Shaping an antibody Fv against an acidic helical face of DEK

A helical surface crowded with glutamates poses a chemical problem: carboxylates are comfortable in water, and a binder that covers them must make up for the water it displaces. This site on DEK, from flowering plants (Mesangiospermae), mixes such acids with arginines, neutral polar groups and a few nonpolar side chains.

The target sequence, possibly one domain of the protein, is: MEAEAEAEAARKAEEGIEEKILGALRARVSDFKEQADSITLENVRRTLEKDLGMNAYALDAHKRFIKQSLEQV

The starting antibody Fv is: VH: QVQLQESGPGLVAPSQSLSITCTVSGFSLTSYGVNWVRQPPGKGLEWLGMIWKAGPTEYNSALKSRLSISKDNSKSQVFLKMNSLHTDDTARYYCARYEYSAMDYWGQGTTVTVSS VL: DIVLTQSPASLSASVGETVTITCRASGNIGIRVAWYQQKQGKSPQLLVYYAFILADGVPSRFSGSGSGTQYSLKINSLQPDDFGSYYCQHTSGSRTFGGGTKLEIK

All structures and binding effects described here are predicted by computation, and none is measured. Residues are numbered sequentially along each chain, without an antibody numbering scheme. Each round makes substitutions in the best design so far, called the reference, and is compared with it.

1. What follows from heavy-chain K53H + light-chain I53E + light-chain L54P? The combination is predicted to be deleterious. It puts an acid and a backbone-restricting proline into CDR-L2 while reducing positive charge in CDR-H2. Neither the starting design nor this variant can be placed reliably on the target, so contacts cannot explain the result.

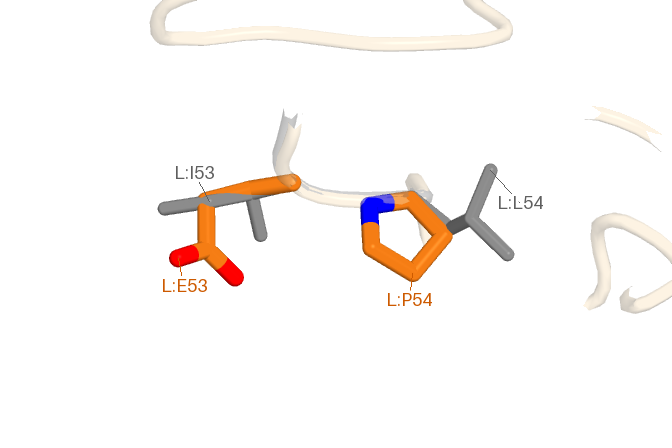
Light-chain I53E + L54P appear with the old binder overlaid on the new pose, old side chains gray and new ones orange; target residues, blue in the close-ups, are too distant to be drawn here. The close-ups each come from a single predicted structure, whose polar contacts are dashed; the text follows the consensus of the predictions, so the two can differ.

2. How does the design respond to heavy-chain K53E + heavy-chain Y100N + light-chain Y50R? These substitutions are predicted to be harmful. A CDR-H2 charge is reversed, and CDR-H3 and CDR-L2 each lose an aromatic ring. The binding geometry stays uncertain.

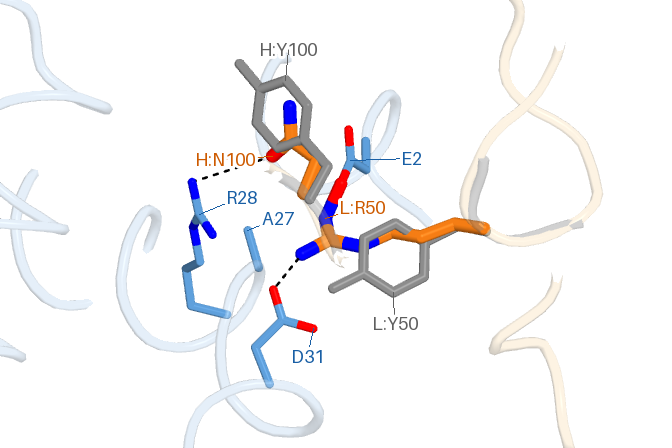
Light-chain Y50R + heavy-chain Y100N are overlaid near target Glu2, Ala27, Arg28 and Asp31.

3. What happens with light-chain Y50D + L54A + R95H? The predicted effect is deleterious. CDR-L2 trades a ring for an acid and loses nonpolar bulk, while CDR-L3 gives up an arginine. A more negative binder may suit an acidic site poorly, but without a dependable pose that is conjecture.

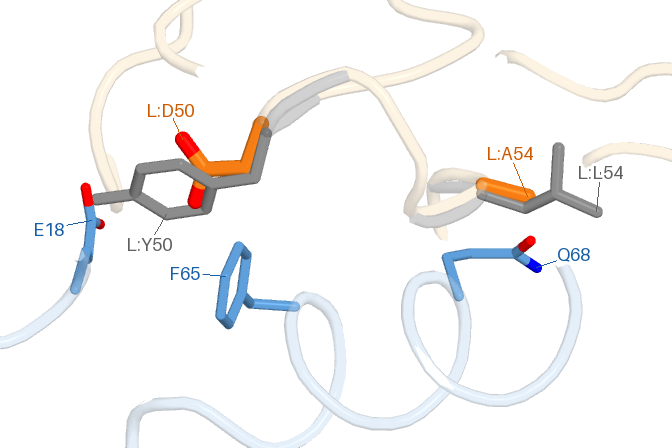
Light-chain Y50D + L54A are overlaid beside target Glu18, Phe65 and Gln68.

4. What comes of heavy-chain P56V + light-chain D56L? The pair is predicted to be about neutral and is not kept. Branched nonpolar side chains replace a CDR-H2 proline and a CDR-L2 acid, and the Fv still finds no settled position.

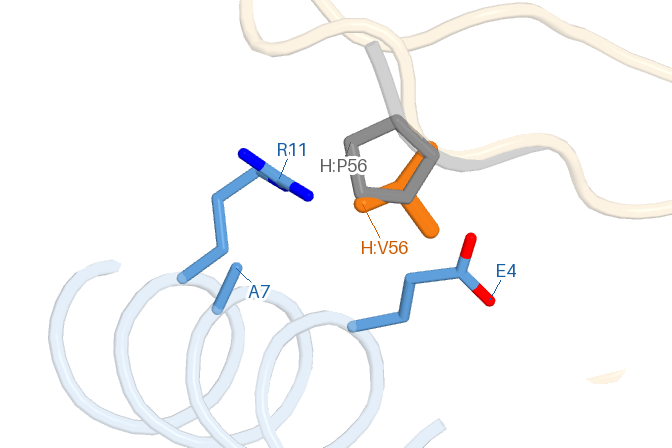
Heavy-chain P56V is overlaid near target Glu4, Ala7 and Arg11.

5. How does heavy-chain K53A + heavy-chain P56A + light-chain S94P fare? This set is predicted to be harmful. CDR-H2 loses a charge and a backbone constraint, while CDR-L3 acquires a proline. No trustworthy contacts show which change matters.

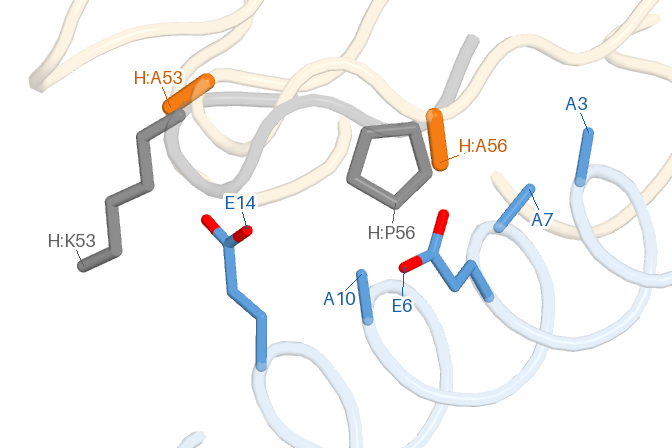
Heavy-chain K53A + P56A are shown with target Glu6, Ala7, Ala10 and Glu14.

6. What is the effect of heavy-chain K53S + P56A? It is predicted to be deleterious. Both substitutions put small residues in CDR-H2, which suggests that the original lysine, the proline or both are useful, although the pose remains unresolved.

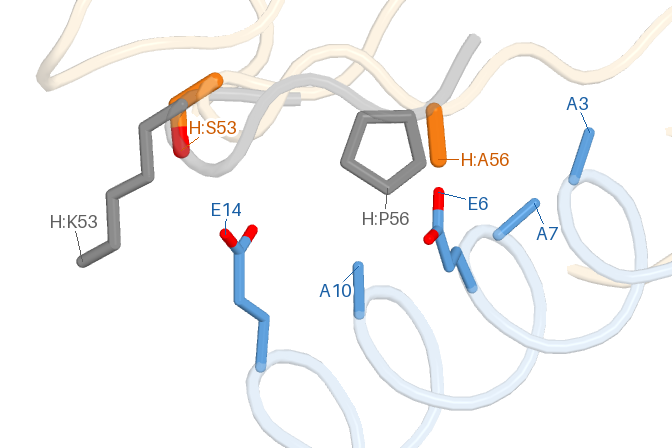
Heavy-chain K53S + P56A appear beside target Glu6, Ala7, Ala10 and Glu14.

7. Where does heavy-chain P56M + light-chain F52T lead? The prediction is a harmful change. Flexible methionine replaces the rigid CDR-H2 proline, and a small polar side chain replaces a CDR-L2 ring. The placement is too uncertain to supply a reason.

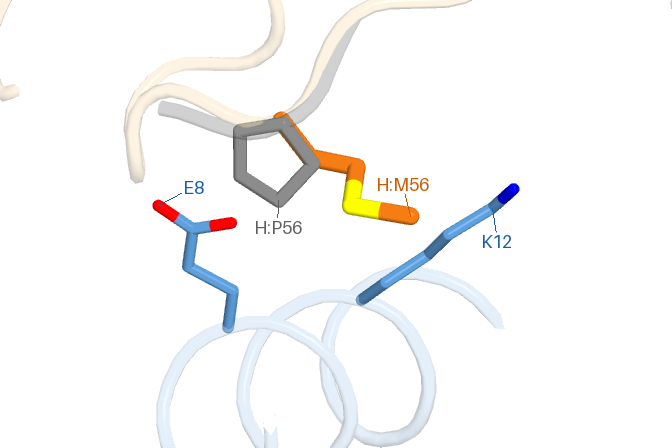
Heavy-chain P56M is overlaid near target Glu8 and Lys12.

8. What does heavy-chain T57R + heavy-chain Y98I + light-chain F52L do? Together they are predicted to be deleterious. CDR-H2 gains a positive charge, while aromatic residues in CDR-H3 and CDR-L2 become aliphatic. Again there is no reliable interface to interpret.

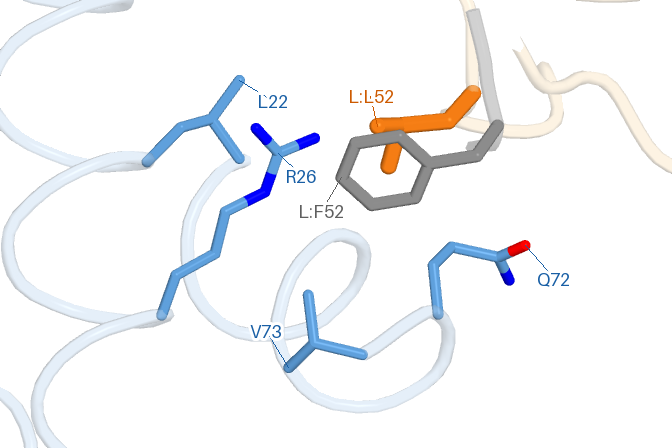
Light-chain F52L is shown with target Leu22, Arg26, Gln72 and Val73.

9. How does heavy-chain Y98D + light-chain Y49A compare with the reference? The pair is predicted to be harmful. It removes tyrosines from CDR-H3 and the light-chain framework and adds an acid. Charge repulsion or lost loop support is plausible, but no firm pose backs either idea.

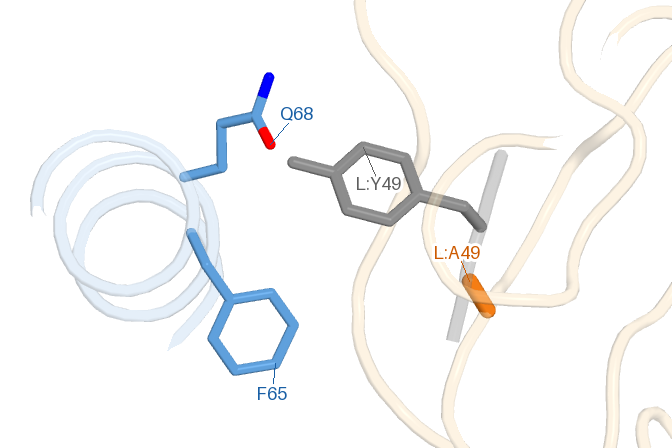
Light-chain Y49A appears near target Phe65 and Gln68.

10. What results from heavy-chain K53D + light-chain Y50F + light-chain L54E? A deleterious effect is predicted. Acids enter CDR-H2 and CDR-L2, and a CDR-L2 tyrosine loses its hydroxyl. The added negative charge could oppose the target's glutamates, though the geometry is undetermined.

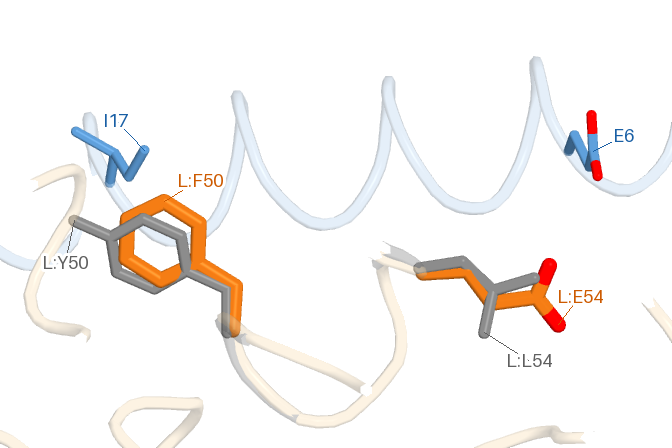
Light-chain Y50F + L54E are overlaid near target Glu6 and Ile17.

11. What happens with light-chain S92A + R95L? These substitutions are predicted to be harmful, leaving the starting design as the reference. CDR-L3 loses a hydroxyl and a positive charge, but neither can be assigned a target partner with confidence.

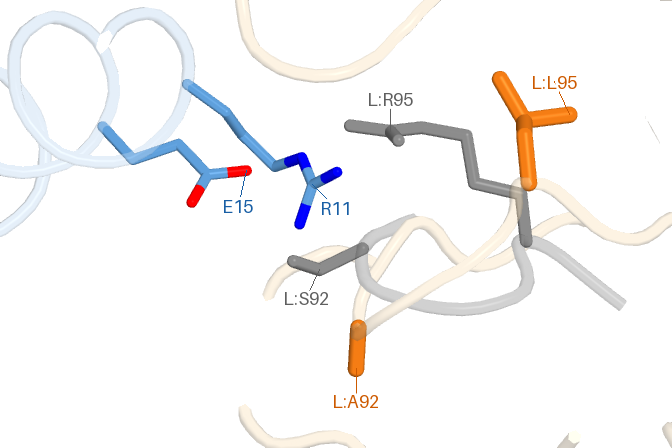
Light-chain S92A + R95L are shown with target Arg11 and Glu15.

12. What comes of light-chain I53F + D56H? The pair is predicted to be beneficial, and the Fv now takes a well-defined pose. In CDR-L2, light-chain Phe53 rests against target Leu22, Ser69, Gln72 and Val73. A broad ring probably covers this partly nonpolar patch better than isoleucine does. Light-chain His56 makes no lasting contact with the target, so the phenylalanine is the likelier contributor, although it is not tested alone. Both substitutions enter the new reference.

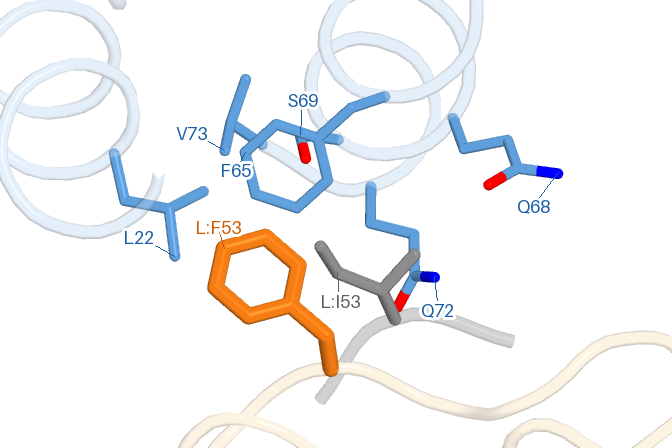
Light-chain I53F is shown among target Leu22, Phe65, Gln68, Ser69, Gln72 and Val73.

13. How does heavy-chain P56A + Y98R fare? The modelled interface deteriorates sharply. In the reference, heavy-chain Pro56 lies against target Glu6, Ala7 and Ala10, while heavy-chain Tyr98 touches target Glu15 and hydrogen-bonds to it. The variant has no dependable pose, even though arginine could in principle pair with that acid. Alanine may loosen CDR-H2, or arginine may fit badly in CDR-H3; this round cannot separate the two. The reference stands.

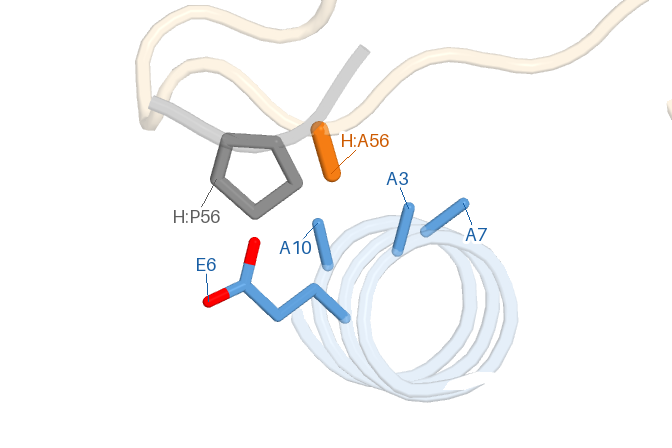
Heavy-chain P56A appears with target Ala3, Glu6, Ala7 and Ala10.

14. What follows from heavy-chain Y98K + heavy-chain Y100H + light-chain H56D? The modelled interface improves greatly, and this variant becomes the reference. Where heavy-chain Tyr98 offered a hydrogen bond to target Glu15, Lys98 forms salt bridges with Glu14 and Glu15. Its flexible chain and compact charged tip seem well suited to neighbouring carboxylates. Heavy-chain His100 keeps the tyrosine's contact with target Phe65, gives up the hydrogen bond to Gln68, and instead touches and hydrogen-bonds to Glu18. Light-chain position 56 returns to aspartate, still without a steady target contact.

Other contacts shift too. Heavy-chain Ser101 now meets target Glu15, and light-chain Tyr50 reaches target Glu19. Light-chain Arg32 loses its packing and salt bridge with target Glu15 and comes near the like-charged target Arg11, which loses its salt bridge to heavy-chain Glu58. Better pairing of CDR-H3 with the glutamates plausibly outweighs these costs, but no single substitution can be credited.

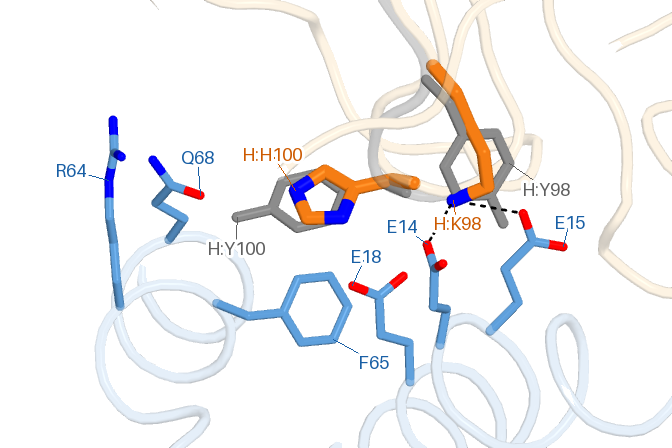
Heavy-chain Y98K + Y100H are shown with target Glu14, Glu15, Glu18, Phe65 and Gln68.

15. What does heavy-chain K53R + light-chain Y50R + light-chain F52L do? The set is predicted to be very harmful and is dropped. In the reference, light-chain Tyr50 hydrogen-bonds to target Glu18 and lies against Glu18, Glu19, Leu22 and Phe65. Light-chain Phe52 leans on target Arg26, and heavy-chain Lys53 on target Glu14. The variant can no longer be placed reliably. Arginine may be a poor stand-in for a tyrosine that spans acidic and nonpolar surface, though the other two changes could also contribute.

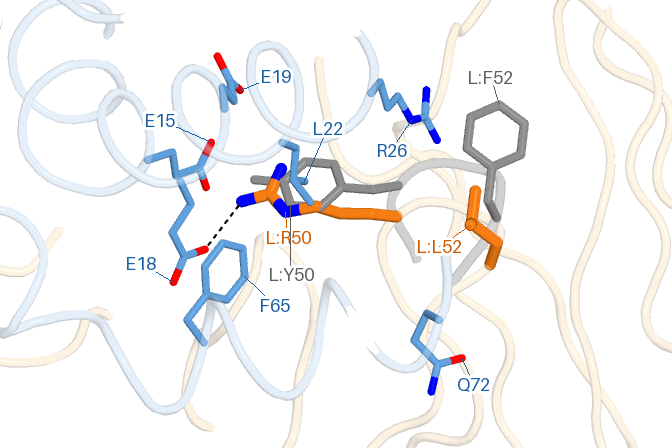
Light-chain Y50R + F52L appear with target Glu18, Glu19, Leu22, Arg26 and Phe65.

16. What is the effect of heavy-chain H100Y + heavy-chain S101A + light-chain R32K? It is predicted to be deleterious, so the reference stays. Heavy-chain Tyr100 still touches target Glu18 and Phe65, but its hydrogen bond goes to Gln68 instead of Glu18. Heavy-chain Ala101 only grazes target Glu15, where serine rested against it, and light-chain Tyr50 loses contact with target Glu19. In CDR-L1, light-chain Lys32 keeps the arginine's salt bridge to target Glu19 and adds one to Glu15, while remaining near Arg11. The extra ion pair apparently fails to offset the losses.

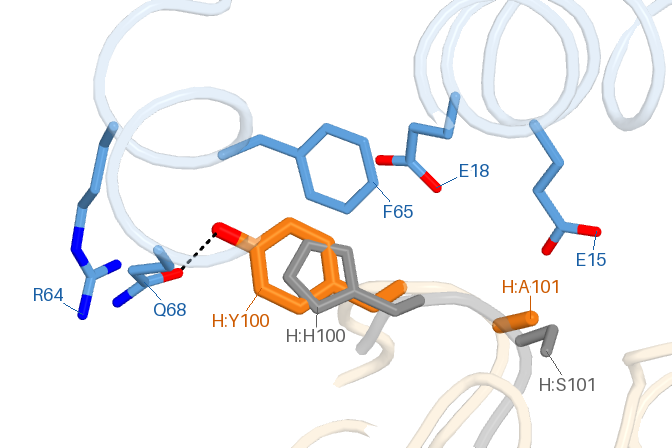
Heavy-chain H100Y + S101A are shown beside target Glu15, Glu18, Phe65 and Gln68.

17. Where does heavy-chain P56Q + light-chain I31W lead? A strongly deleterious effect is predicted, and neither is kept. Heavy-chain Pro56 sits against target Glu6 and Ala7 in the reference, and light-chain Ile31, in CDR-L1, against target Glu19. With the substitutions the pose becomes uncertain. Tryptophan may be too bulky here, or glutamine may fail to hold CDR-H2 in shape.

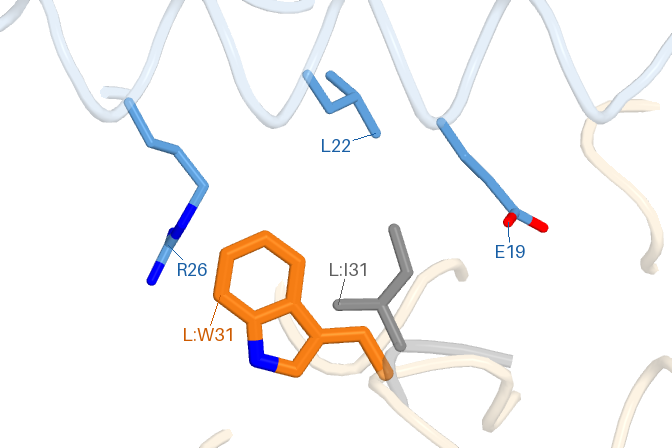
Light-chain I31W is overlaid on the earlier design's pose, near target Glu19, Leu22 and Arg26.

18. What happens with heavy-chain S101A + light-chain Y50F? The modelled interface deteriorates markedly, and the reference is retained. Each substitution removes just a hydroxyl. Light-chain Phe50 still touches target Glu18 and Leu22 but lacks the tyrosine's hydrogen bond to Glu18 and its contacts with Glu19 and Phe65. Heavy-chain Ala101, like serine, rests on target Glu15. Around target Glu18, heavy-chain His100 loses its packing and heavy-chain Glu99 brings a like charge close. A new backbone hydrogen bond between heavy-chain Lys53 and target Glu14, and a salt bridge between light-chain Arg32 and target Glu15, do not compensate. The contacts point toward the tyrosine hydroxyl, but S101A, also present in round 16, may share responsibility.

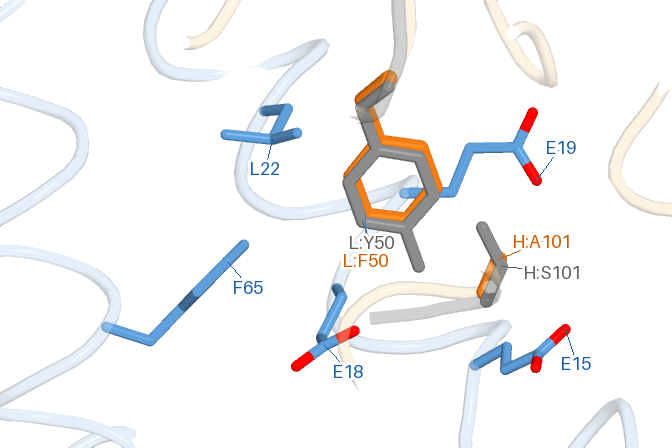
Light-chain Y50F + heavy-chain S101A appear with target Glu15, Glu18, Glu19, Leu22 and Phe65.

The best design overall is that of round 14, predicted to be far better than the start and modelled with a confident interface. It carries heavy-chain Y98K + heavy-chain Y100H + light-chain I53F.

Its sequence is: VH: QVQLQESGPGLVAPSQSLSITCTVSGFSLTSYGVNWVRQPPGKGLEWLGMIWKAGPTEYNSALKSRLSISKDNSKSQVFLKMNSLHTDDTARYYCARKEHSAMDYWGQGTTVTVSS VL: DIVLTQSPASLSASVGETVTITCRASGNIGIRVAWYQQKQGKSPQLLVYYAFFLADGVPSRFSGSGSGTQYSLKINSLQPDDFGSYYCQHTSGSRTFGGGTKLEIK

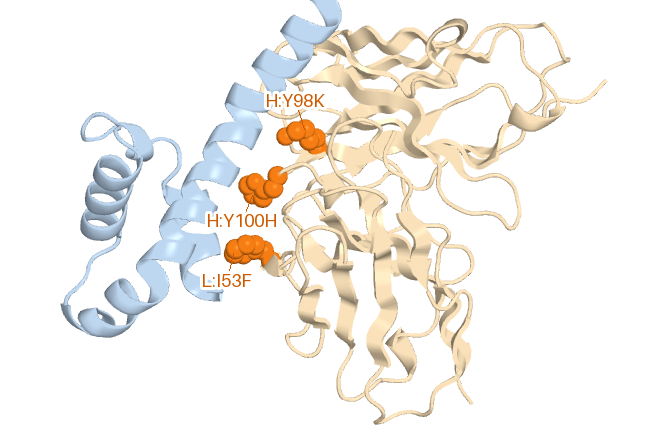
The whole final complex shows the target in pale blue and the binder in pale orange, with side chains that differ from the start as orange spheres.

Against this target, the predictions favor well-placed partners for the glutamates. Heavy-chain Lys98 bridges target Glu14 and Glu15, and light-chain Arg32 pairs with target Glu19. Heavy-chain His100 and light-chain Tyr50, both rings that can donate hydrogen bonds, engage target Glu18 while touching Phe65. The small, polar heavy-chain Ser101 fits beside target Glu15.

Around these, they favor aromatic and nonpolar cover. Light-chain Phe53 lies on the patch around target Leu22 and Val73, next to a backbone hydrogen bond between light-chain Leu54 and target Gln72. Light-chain Phe52 and Ile31 meet target Arg26 and Glu19, respectively. Heavy-chain Trp52, which is never varied, covers target Ala10, Arg11, Glu14 and Glu15, with heavy-chain Lys53, Pro56 and Glu58 packing along the same helix.

The predictions disfavor combinations that replace light-chain Tyr50 or heavy-chain Lys53, shrink light-chain Phe52, enlarge light-chain Ile31, or put new acids at contact positions. Most that replace heavy-chain Pro56 also fare badly. These cautions are inferences, since every round changes several residues. Positive charge alone is no guarantee, as the variant with arginine at heavy-chain position 98 shows: the favored side chains appear to match the site in shape as well as charge.